# A minibinder for a bacterial 2Fe-2S ferredoxin-type domain-containing protein

Target sequence: MNLTLRVNGRTIEADVDPEMMLVDVLRDHAGLTGPRVTCGVGLCGTCTVLLDEQPVSACILMAPLAQGKDITTIEGVPEDDRVVACFDRHHAFQCGFCIPGMVLTGRAMVAEGHAGDREQIREGLGGNLCRCGCYLKIIDAIEEAAQ

Starting binder sequence: RRRGEGEIAKEQAEGIGASPRELYLILRRALLLAAEYMRSIPNPSRFRLVSMLKVLLPAYSQEEIEELADEILALDRSDIASWATKHARKAFAR

Co-folded model of the target and the binder:
Amino acid sequence: MNLTLRVNGRTIEADVDPEMMLVDVLRDHAGLTGPRVTCGVGLCGTCTVLLDEQPVSACILMAPLAQGKDITTIEGVPEDDRVVACFDRHHAFQCGFCIPGMVLTGRAMVAEGHAGDREQIREGLGGNLCRCGCYLKIIDAIEEAAQ
Amino acid sequence: RRRGEGEIAKEQAEGIGASPRELYLILRRALLLAAEYMRSIPNPSRFRLVSMLKVLLPAYSQEEIEELADEILALDRSDIASWATKHARKAFAR
Repeated sequence: MNLTLRVNGRTIEADVDPEMMLVDVLRDHAGLTGPRVTCGVGLCGTCTVLLDEQPVSACILMAPLAQGKDITTIEGVPEDDRVVACFDRHHAFQCGFCIPGMVLTGRAMVAEGHAGDREQIREGLGGNLCRCGCYLKIIDAIEEAAQ
Repeated sequence: RRRGEGEIAKEQAEGIGASPRELYLILRRALLLAAEYMRSIPNPSRFRLVSMLKVLLPAYSQEEIEELADEILALDRSDIASWATKHARKAFAR
């Protein structure tokens, strides 16, 4: 099927299987490797992208359902983004593997008002696993960004 | 059978070169997948589930989406398939 996606302000066209997952289209057809496939079943959140500002697990979202929406990957986040700046201030950049998904989820939580306290932030990050030990620093960064 | 022509579903089907039936089947499978995988996570994020459902069900209000998220989190595994069918039909009719 012919697929037309709007990604980071650009239009991408690809001929794909209707069941192809969004993460695979972004990586293989758009060359965007910020979204990653680690678990492939929605547990870890390394595949997180924003779809009309909603954080979604791109590894379990079939690509045709992303048409007509604005897709944001970490590559499309501005350099002066407040969440990115707060991550930097709190040294929330350890190995960097989980960080693209954490930044995008954090942006969505701040924008939706889902960052009023640390418990709310922790709940919103339930779809994003951190193995490098930055989790508390990430919560600190999102808490500051929401202020 | 009466085909409720949901403007959103019709526009999506046209945009991907799919028949309305093909789009219905894709949507039903996506809802099933979302419900099964979100329920398999030890600490599922209601926030993330709400975000995914907004993408899948653009014709639903915020209140409807939040009720569906709570329903999924309480859903018995044996009911997931019938739940997905019911809500794919409702979304398609819009």

Every structure and outcome described here is a computed prediction, with no measurement behind it.

## A30L+S45D

The starting binder is the first reference. Its A30 only grazes target M62 and L65, while S45 hydrogen-bonds to the backbone of target E123 and rests on G126. With A30L+S45D, the design ranks lower. L30 reaches target L65, and D45 bonds to the backbone of target G127 instead of E123. Binder R46 also loses its E123 bond, and F47 leaves target A108 and E112, so a disturbed loop may outweigh the added packing.

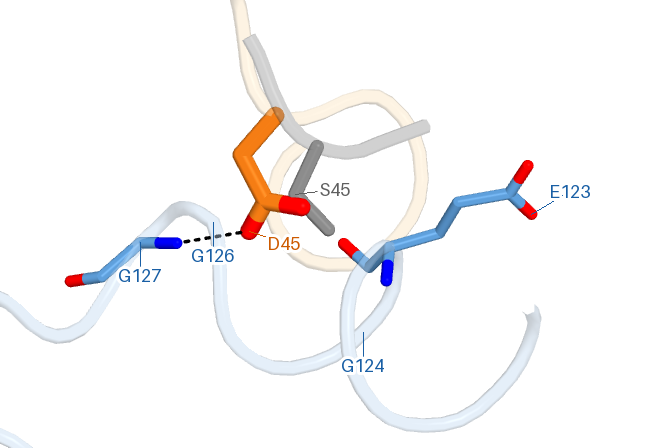
S45D beside target E123, G126 and G127, with the old side chain gray, the new one orange and target residues blue. In every panel, a dashed line is a polar contact in that particular model; some don't hold up in repeat predictions, and the text doesn't count them.

## Y37F+R48V

Binder Y37 lies against target V41 and I60, and R48 hydrogen-bonds to target T48, S57 and N128. Y37F+R48V ranks below the reference. The prediction settles on no reliable arrangement of the complex, so new contacts cannot be read. Both changes remove polar groups, and valine's inability to replace the arginine's bonds is a plausible cause.

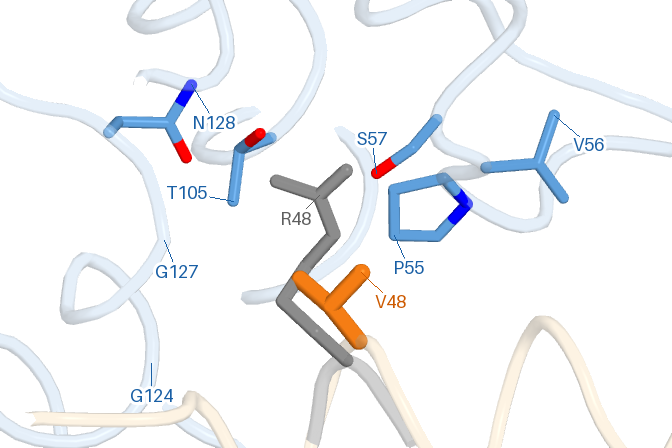
R48V with target S57, T105 and N128.

## F47S+R48H

Binder F47 nestles among target P55, A108, M109, E112, H114 and G124, next to the polar contacts of R48. F47S+R48H ranks far lower, and again no dependable placement emerges. Removing a well-surrounded ring while shortening its neighbor probably strips helix 3 of much of its support.

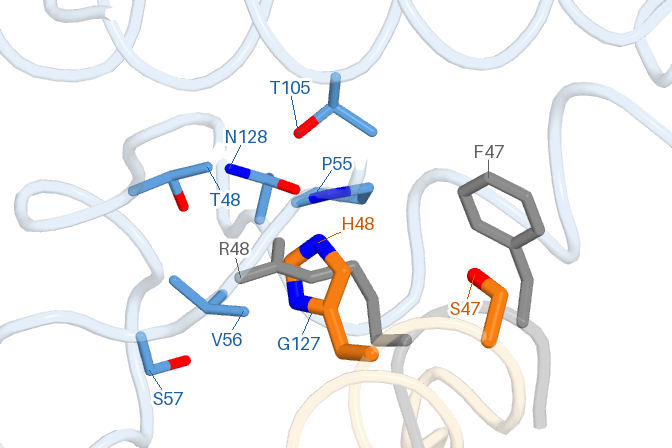
F47S+R48H near target T48, P55, S57 and N128.

## I26F+S45N

I26F enlarges a binder side chain that touches target M62 and L65, and S45N replaces the serine at target E123 and G126. The design ranks about level with the reference, which stays. F26 adds target P18 and P64, while N45 keeps the E123 bond and adds G127. These gains may be offset as binder R46 loses its E123 bond and F47 loses some packing.

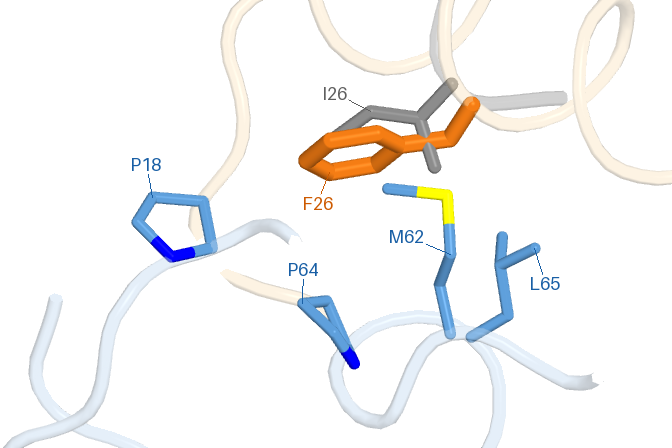
I26F among target P18, M62, P64 and L65.

## A30G+I41Q

A30G removes the binder methyl group that grazes target M62 and L65, and I41Q puts an amide where isoleucine leans on target L43. This design ranks higher and becomes the reference. G30 makes no lasting contact, while Q41 keeps L43 and hydrogen-bonds to the backbone of target G42. Glutamine plausibly suits the site because its methylenes pack while its tip bonds, although the glycine may contribute too.

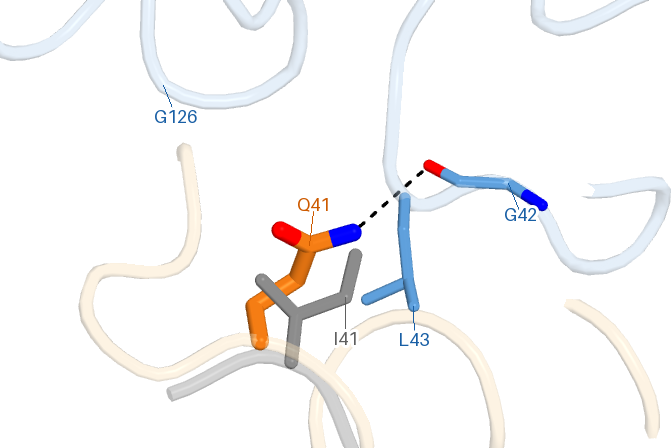
I41Q beside target G42, L43 and G126.

## A18Y+S51M

Binder A18 brushes target M1, and S51 sits against target Q54 and P55, hydrogen-bonding to Q54. The rank falls with A18Y+S51M. Y18 covers target M1 and P64, while binder I16 loses its contact with P64 and its bond to Q67. M51 extends to target E112 but gives up the Q54 bond. The larger residues appear to buy new contacts at the expense of existing ones.

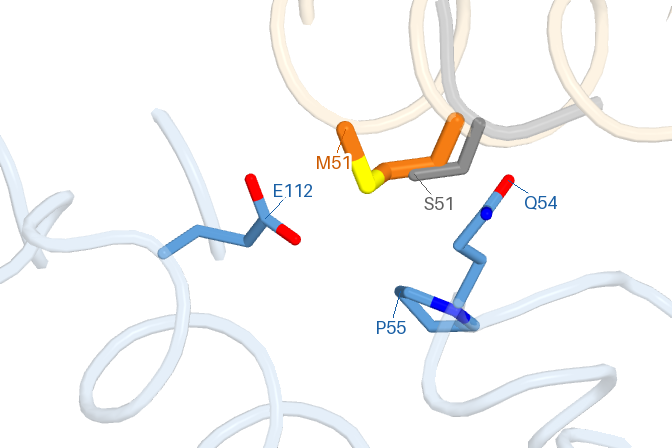
S51M with target Q54, P55 and E112.

## G15A+L23F

Neither G15 nor L23 of the binder touches the target consistently. G15A+L23F ranks higher, and both changes are carried forward. The backbone of A15 now bonds to target Q67, a role that binder I16 gives up as it shifts from target P64 to M1 and L3. F23 meets target L65. Alanine favors a helix more than glycine does and may steady helix 1, but its effect cannot be separated from that of the ring.

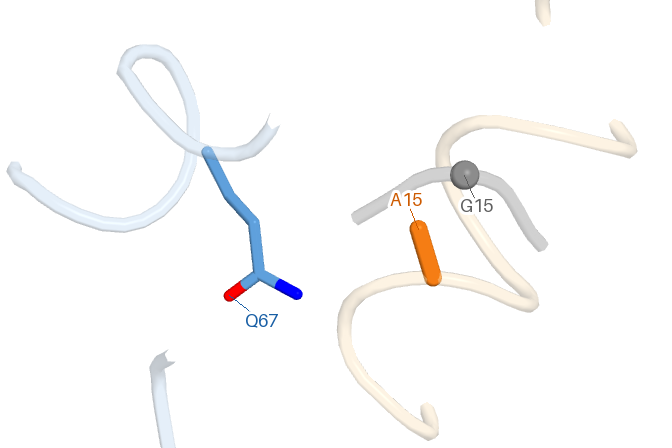
G15A next to target Q67.

## S45N+R48Q

In the current reference, binder R48 hydrogen-bonds to target T48, S57, T105, N128 and the P55 backbone, while S45 bonds to the target E123 backbone. S45N+R48Q ranks lower. N45 preserves the serine's contacts, but Q48 retains only S57, and the backbones of binder R46 and F47 both let go of E123. This particular pair seems to unseat the beginning of helix 3.

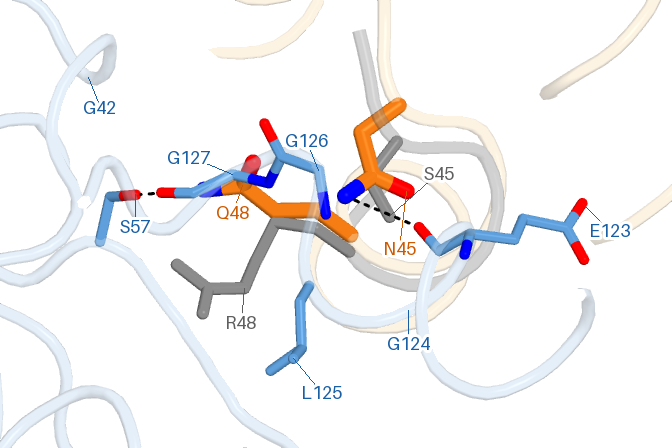
S45N+R48Q near target S57, E123 and G126.

## F23W+S45Y

Binder F23 rests on target L65, and S45 on the target's E123 and G126. F23W+S45Y leaves the rank essentially unchanged and is not kept. W23 adds target P64, and Y45 bonds to the backbones of target L43 and G126 in place of E123. Binder Q41 meanwhile loses its bond to target G42, suggesting a roughly even exchange of interactions.

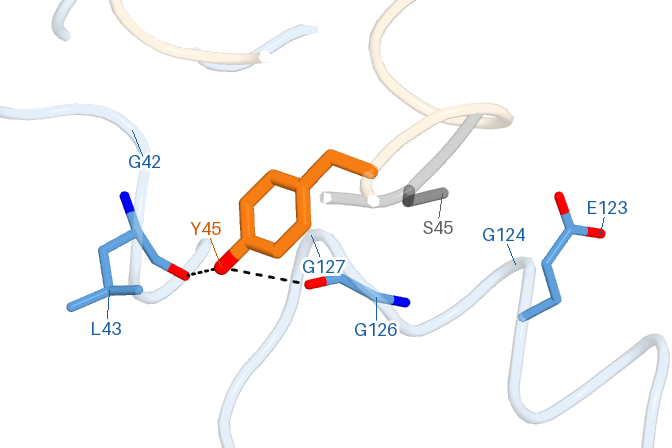
S45Y with target L43, E123, G126 and G127.

## R48L+V55L

R48L replaces the binder arginine bonded around target S57 and N128, and V55L lengthens a residue touching target L51, Q54, V56 and K69. The design ranks far below the reference. L48 still lies against target P55 and V56 but forms no hydrogen bonds, and L55 trades target Q54 and V56 for L61. A hydrocarbon facing polar partners at position 48 is the likely liability, though L55 may share responsibility.

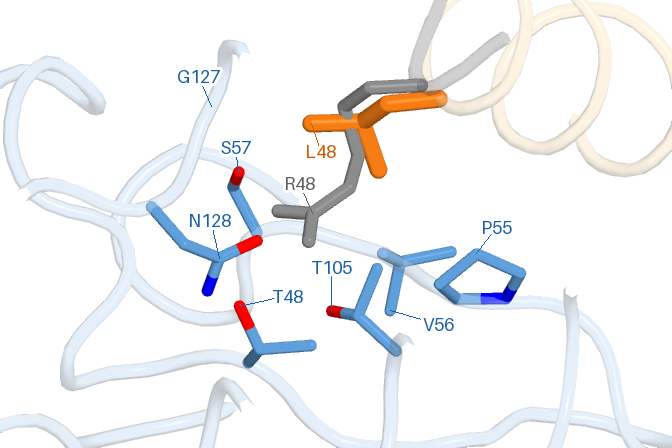
R48L among target P55, V56, S57 and N128.

## A18L+I26W

Binder A18 is in marginal contact with target M1, whereas I26 now fits against target P18, M62, P64 and L65. A lower rank follows from A18L+I26W. L18 settles on target M1, and W26 gains target E19 but loses L65. Binder I16 also leaves target M1 and L3. The added bulk may shift the binder on a patch that the smaller residues already cover.

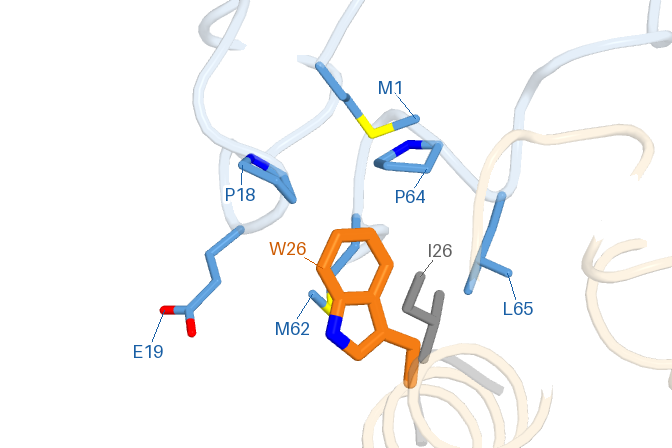
I26W beside target P18, E19, M62, P64 and L65.

## G30I+R48A

G30I adds a branched side chain where the binder just skims target M62 and L65, and R48A truncates the arginine that reaches target S57, N128 and their neighbors. The pair ranks far lower. I30 scarcely reaches L65, and A48 has no stable partner. New packing elsewhere, including binder L56 on target L61, apparently cannot make up for the vacated polar site.

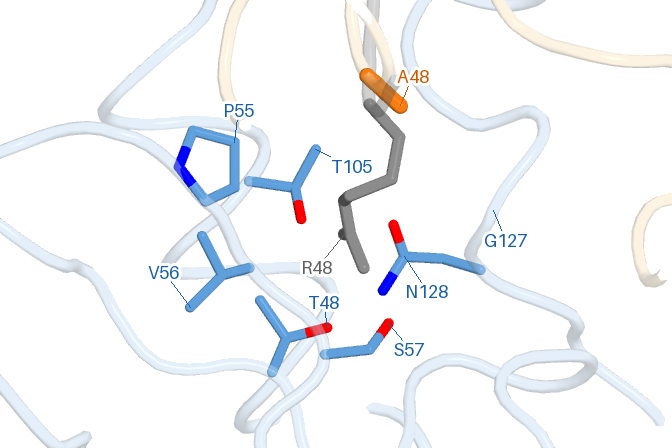
R48A with target T48, S57, T105 and N128.

## R48Q+L56I

R48Q substitutes a neutral amide for the same extensively bonded arginine, and L56I moves the branch point of a binder residue touching target L65. The design ranks higher and takes over as the reference. Q48 hydrogen-bonds to target N128 and the G124 backbone, and I56 keeps L65. Binder I26, Y37 and M38 gain target M1, V41 and I60, respectively, although F23 leaves L65.

Since R48Q ranks lower when paired with S45N, its effect seems to depend on its company. Here binder R46 and F47 keep their bonds to target E123, which may allow a shorter polar residue to serve at position 48.

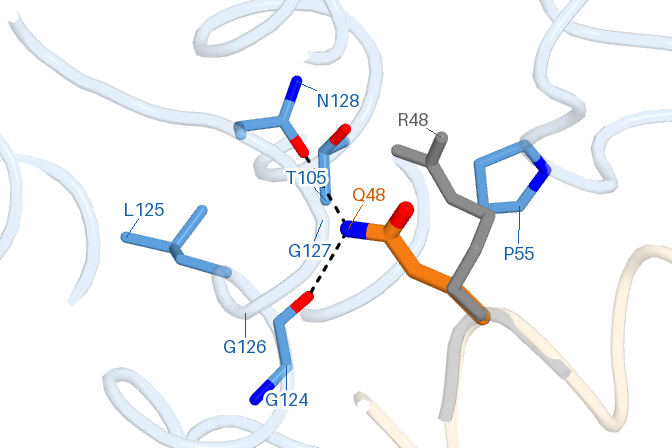
R48Q near target G124 and N128.

## R29K+S45N

Binder R29 lies along target M62, and S45 now bonds to the backbones of target E123 and G124. R29K+S45N ranks lower than the new reference. K29 keeps M62, while N45 holds G124 but loses E123. Serine may fit this backbone more closely once Q48 is present, though the lysine could also matter, as binder A15, I16 and I26 lose contacts too.

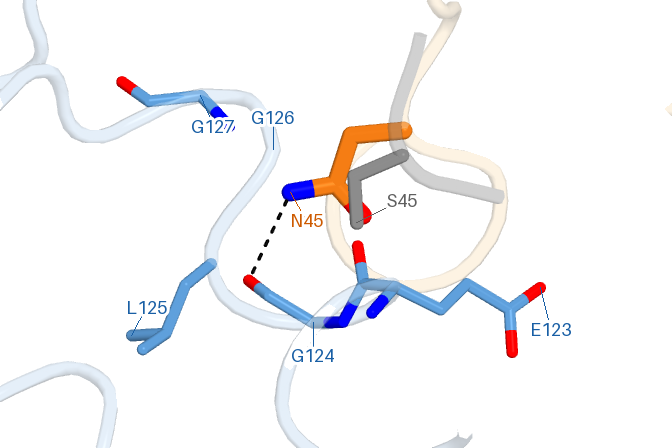
S45N alongside target E123, G124 and G126.

## G17E+Q41V

Binder G17 has no regular target partner, while Q41 bonds to target G42 and touches L43. With G17E+Q41V, the rank drops sharply. E17 only brushes target M1 and N2, and V41 keeps L43 without the G42 bond. This agrees with a preference for glutamine over branched hydrocarbons at position 41. Replacing the loop glycine may also explain why binder I16 leaves target M1 and L3.

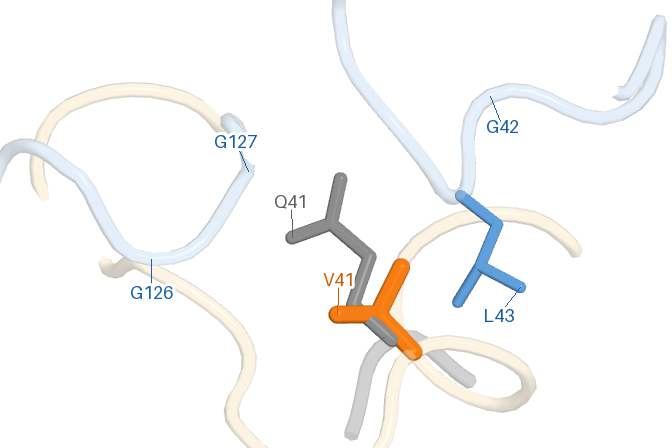
Q41V beside target G42 and L43.

## A15N+I56W

Binder A15 bonds through its backbone to target Q67, and I56 contacts target L65. A15N+I56W ranks far lower. N15 has no persistent contact, and binder I16 takes over the Q67 bond while leaving target M1 and L3. W56 spans target L61 and L65. Asparagine's weaker helix preference or the bulk of the indole could be responsible.

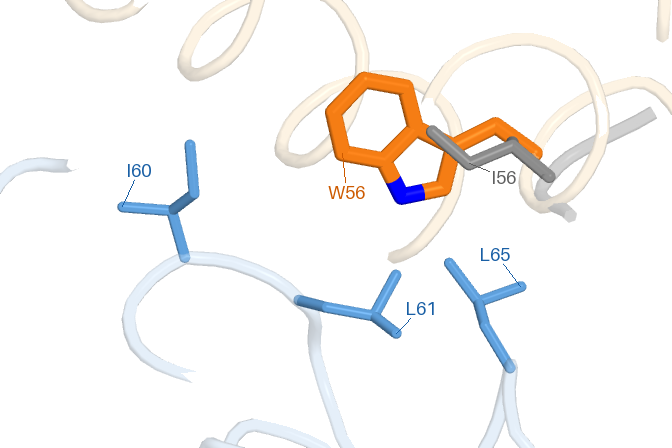
I56W with target I60, L61 and L65.

## S51T+K54L

Binder S51 hydrogen-bonds to target Q54, and binder K54 lies against that glutamine while forming a salt bridge with target E112. The rank is much lower with S51T+K54L. T51 bonds to the backbone of target P55 instead, and L54 hardly reaches Q54. Losing the charge pair together with the serine's bond is the likely cost.

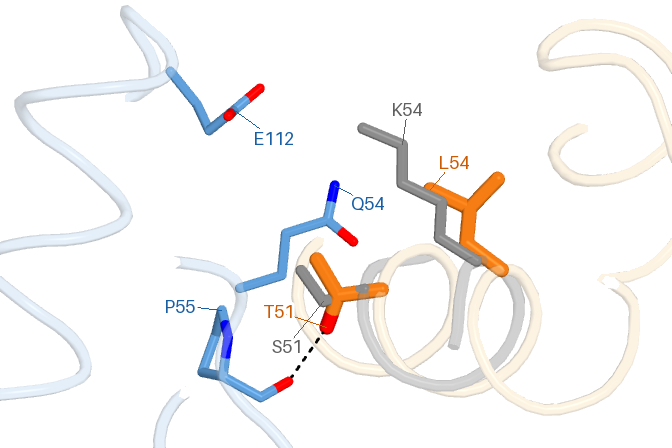
S51T+K54L facing target Q54, P55 and E112.

## R46Y+S51Q

R46Y alters a binder residue whose backbone bonds to target E123, and S51Q lengthens the serine bonded to target Q54. This design ranks far below the reference. Y46 keeps the backbone bond, and Q51 touches target Q54 and P55 without bonding to either. The missing Q54 bond is a possible cause, but these local contacts alone do not explain so large a fall.

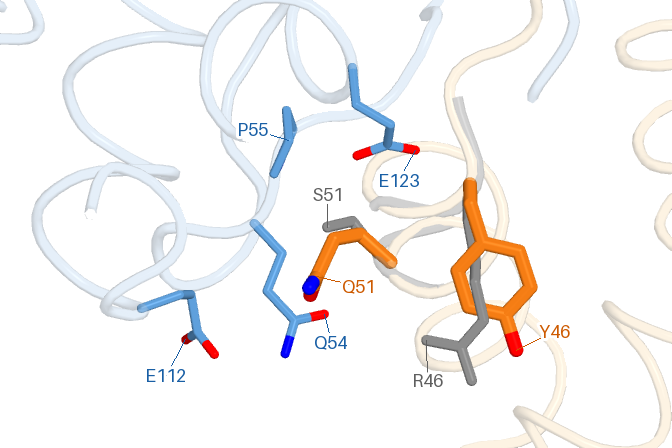
R46Y+S51Q near target Q54, P55, E112 and E123.

## G15A+L23F+A30G+I41Q+R48Q+L56I

The best design is the reference established by R48Q+L56I, which also carries A30G+I41Q and G15A+L23F. It ranks far higher than the starting binder, and its interface is predicted with confidence.

Final binder sequence: RRRGEGEIAKEQAEAIGASPREFYLILRRGLLLAAEYMRSQPNPSRFQLVSMLKVILPAYSQEEIEELADEILALDRSDIASWATKHARKAFAR

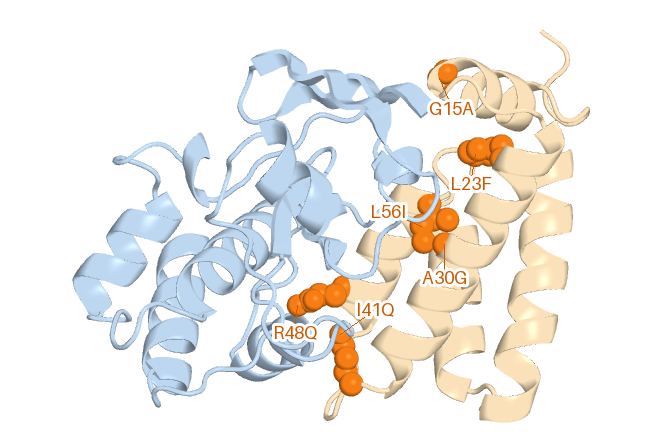
The whole final complex, with the target pale blue, the binder pale orange and side chains that differ from the start as orange spheres.

## What the target wants from a binder

The predictions favor hydrophobic packing flanked by well-placed hydrogen bonds. Binder F47 supplies an aromatic ring against target A108, M109 and H114, while M52, V55 and I56 cover target V56, I60, L61 and L65 with medium-sized nonpolar side chains. Binder I16, I26, L33, Y37 and M38 extend the packing from target M1 and L3 across M62 and M21 to V41 and I60.

Among the binder's polar positions, the favored residues are glutamine at 41 for the target G42 backbone, serine at 45 for the E123 and G124 backbones, serine at 51 for Q54, and lysine at 54 for E112. Position 48 calls for a long hydrogen-bonding side chain, either arginine or, alongside S45 and I56, glutamine. Small residues are favored at binder positions 15, 17, 18 and 30.

Because the changes come in pairs, each single-position preference is an inference. Within that limit, the predictions argue against nonpolar residues at binder position 48, removal of the F47 ring, larger residues at 51, and bulk added at 18 or 56 merely to touch more of the target.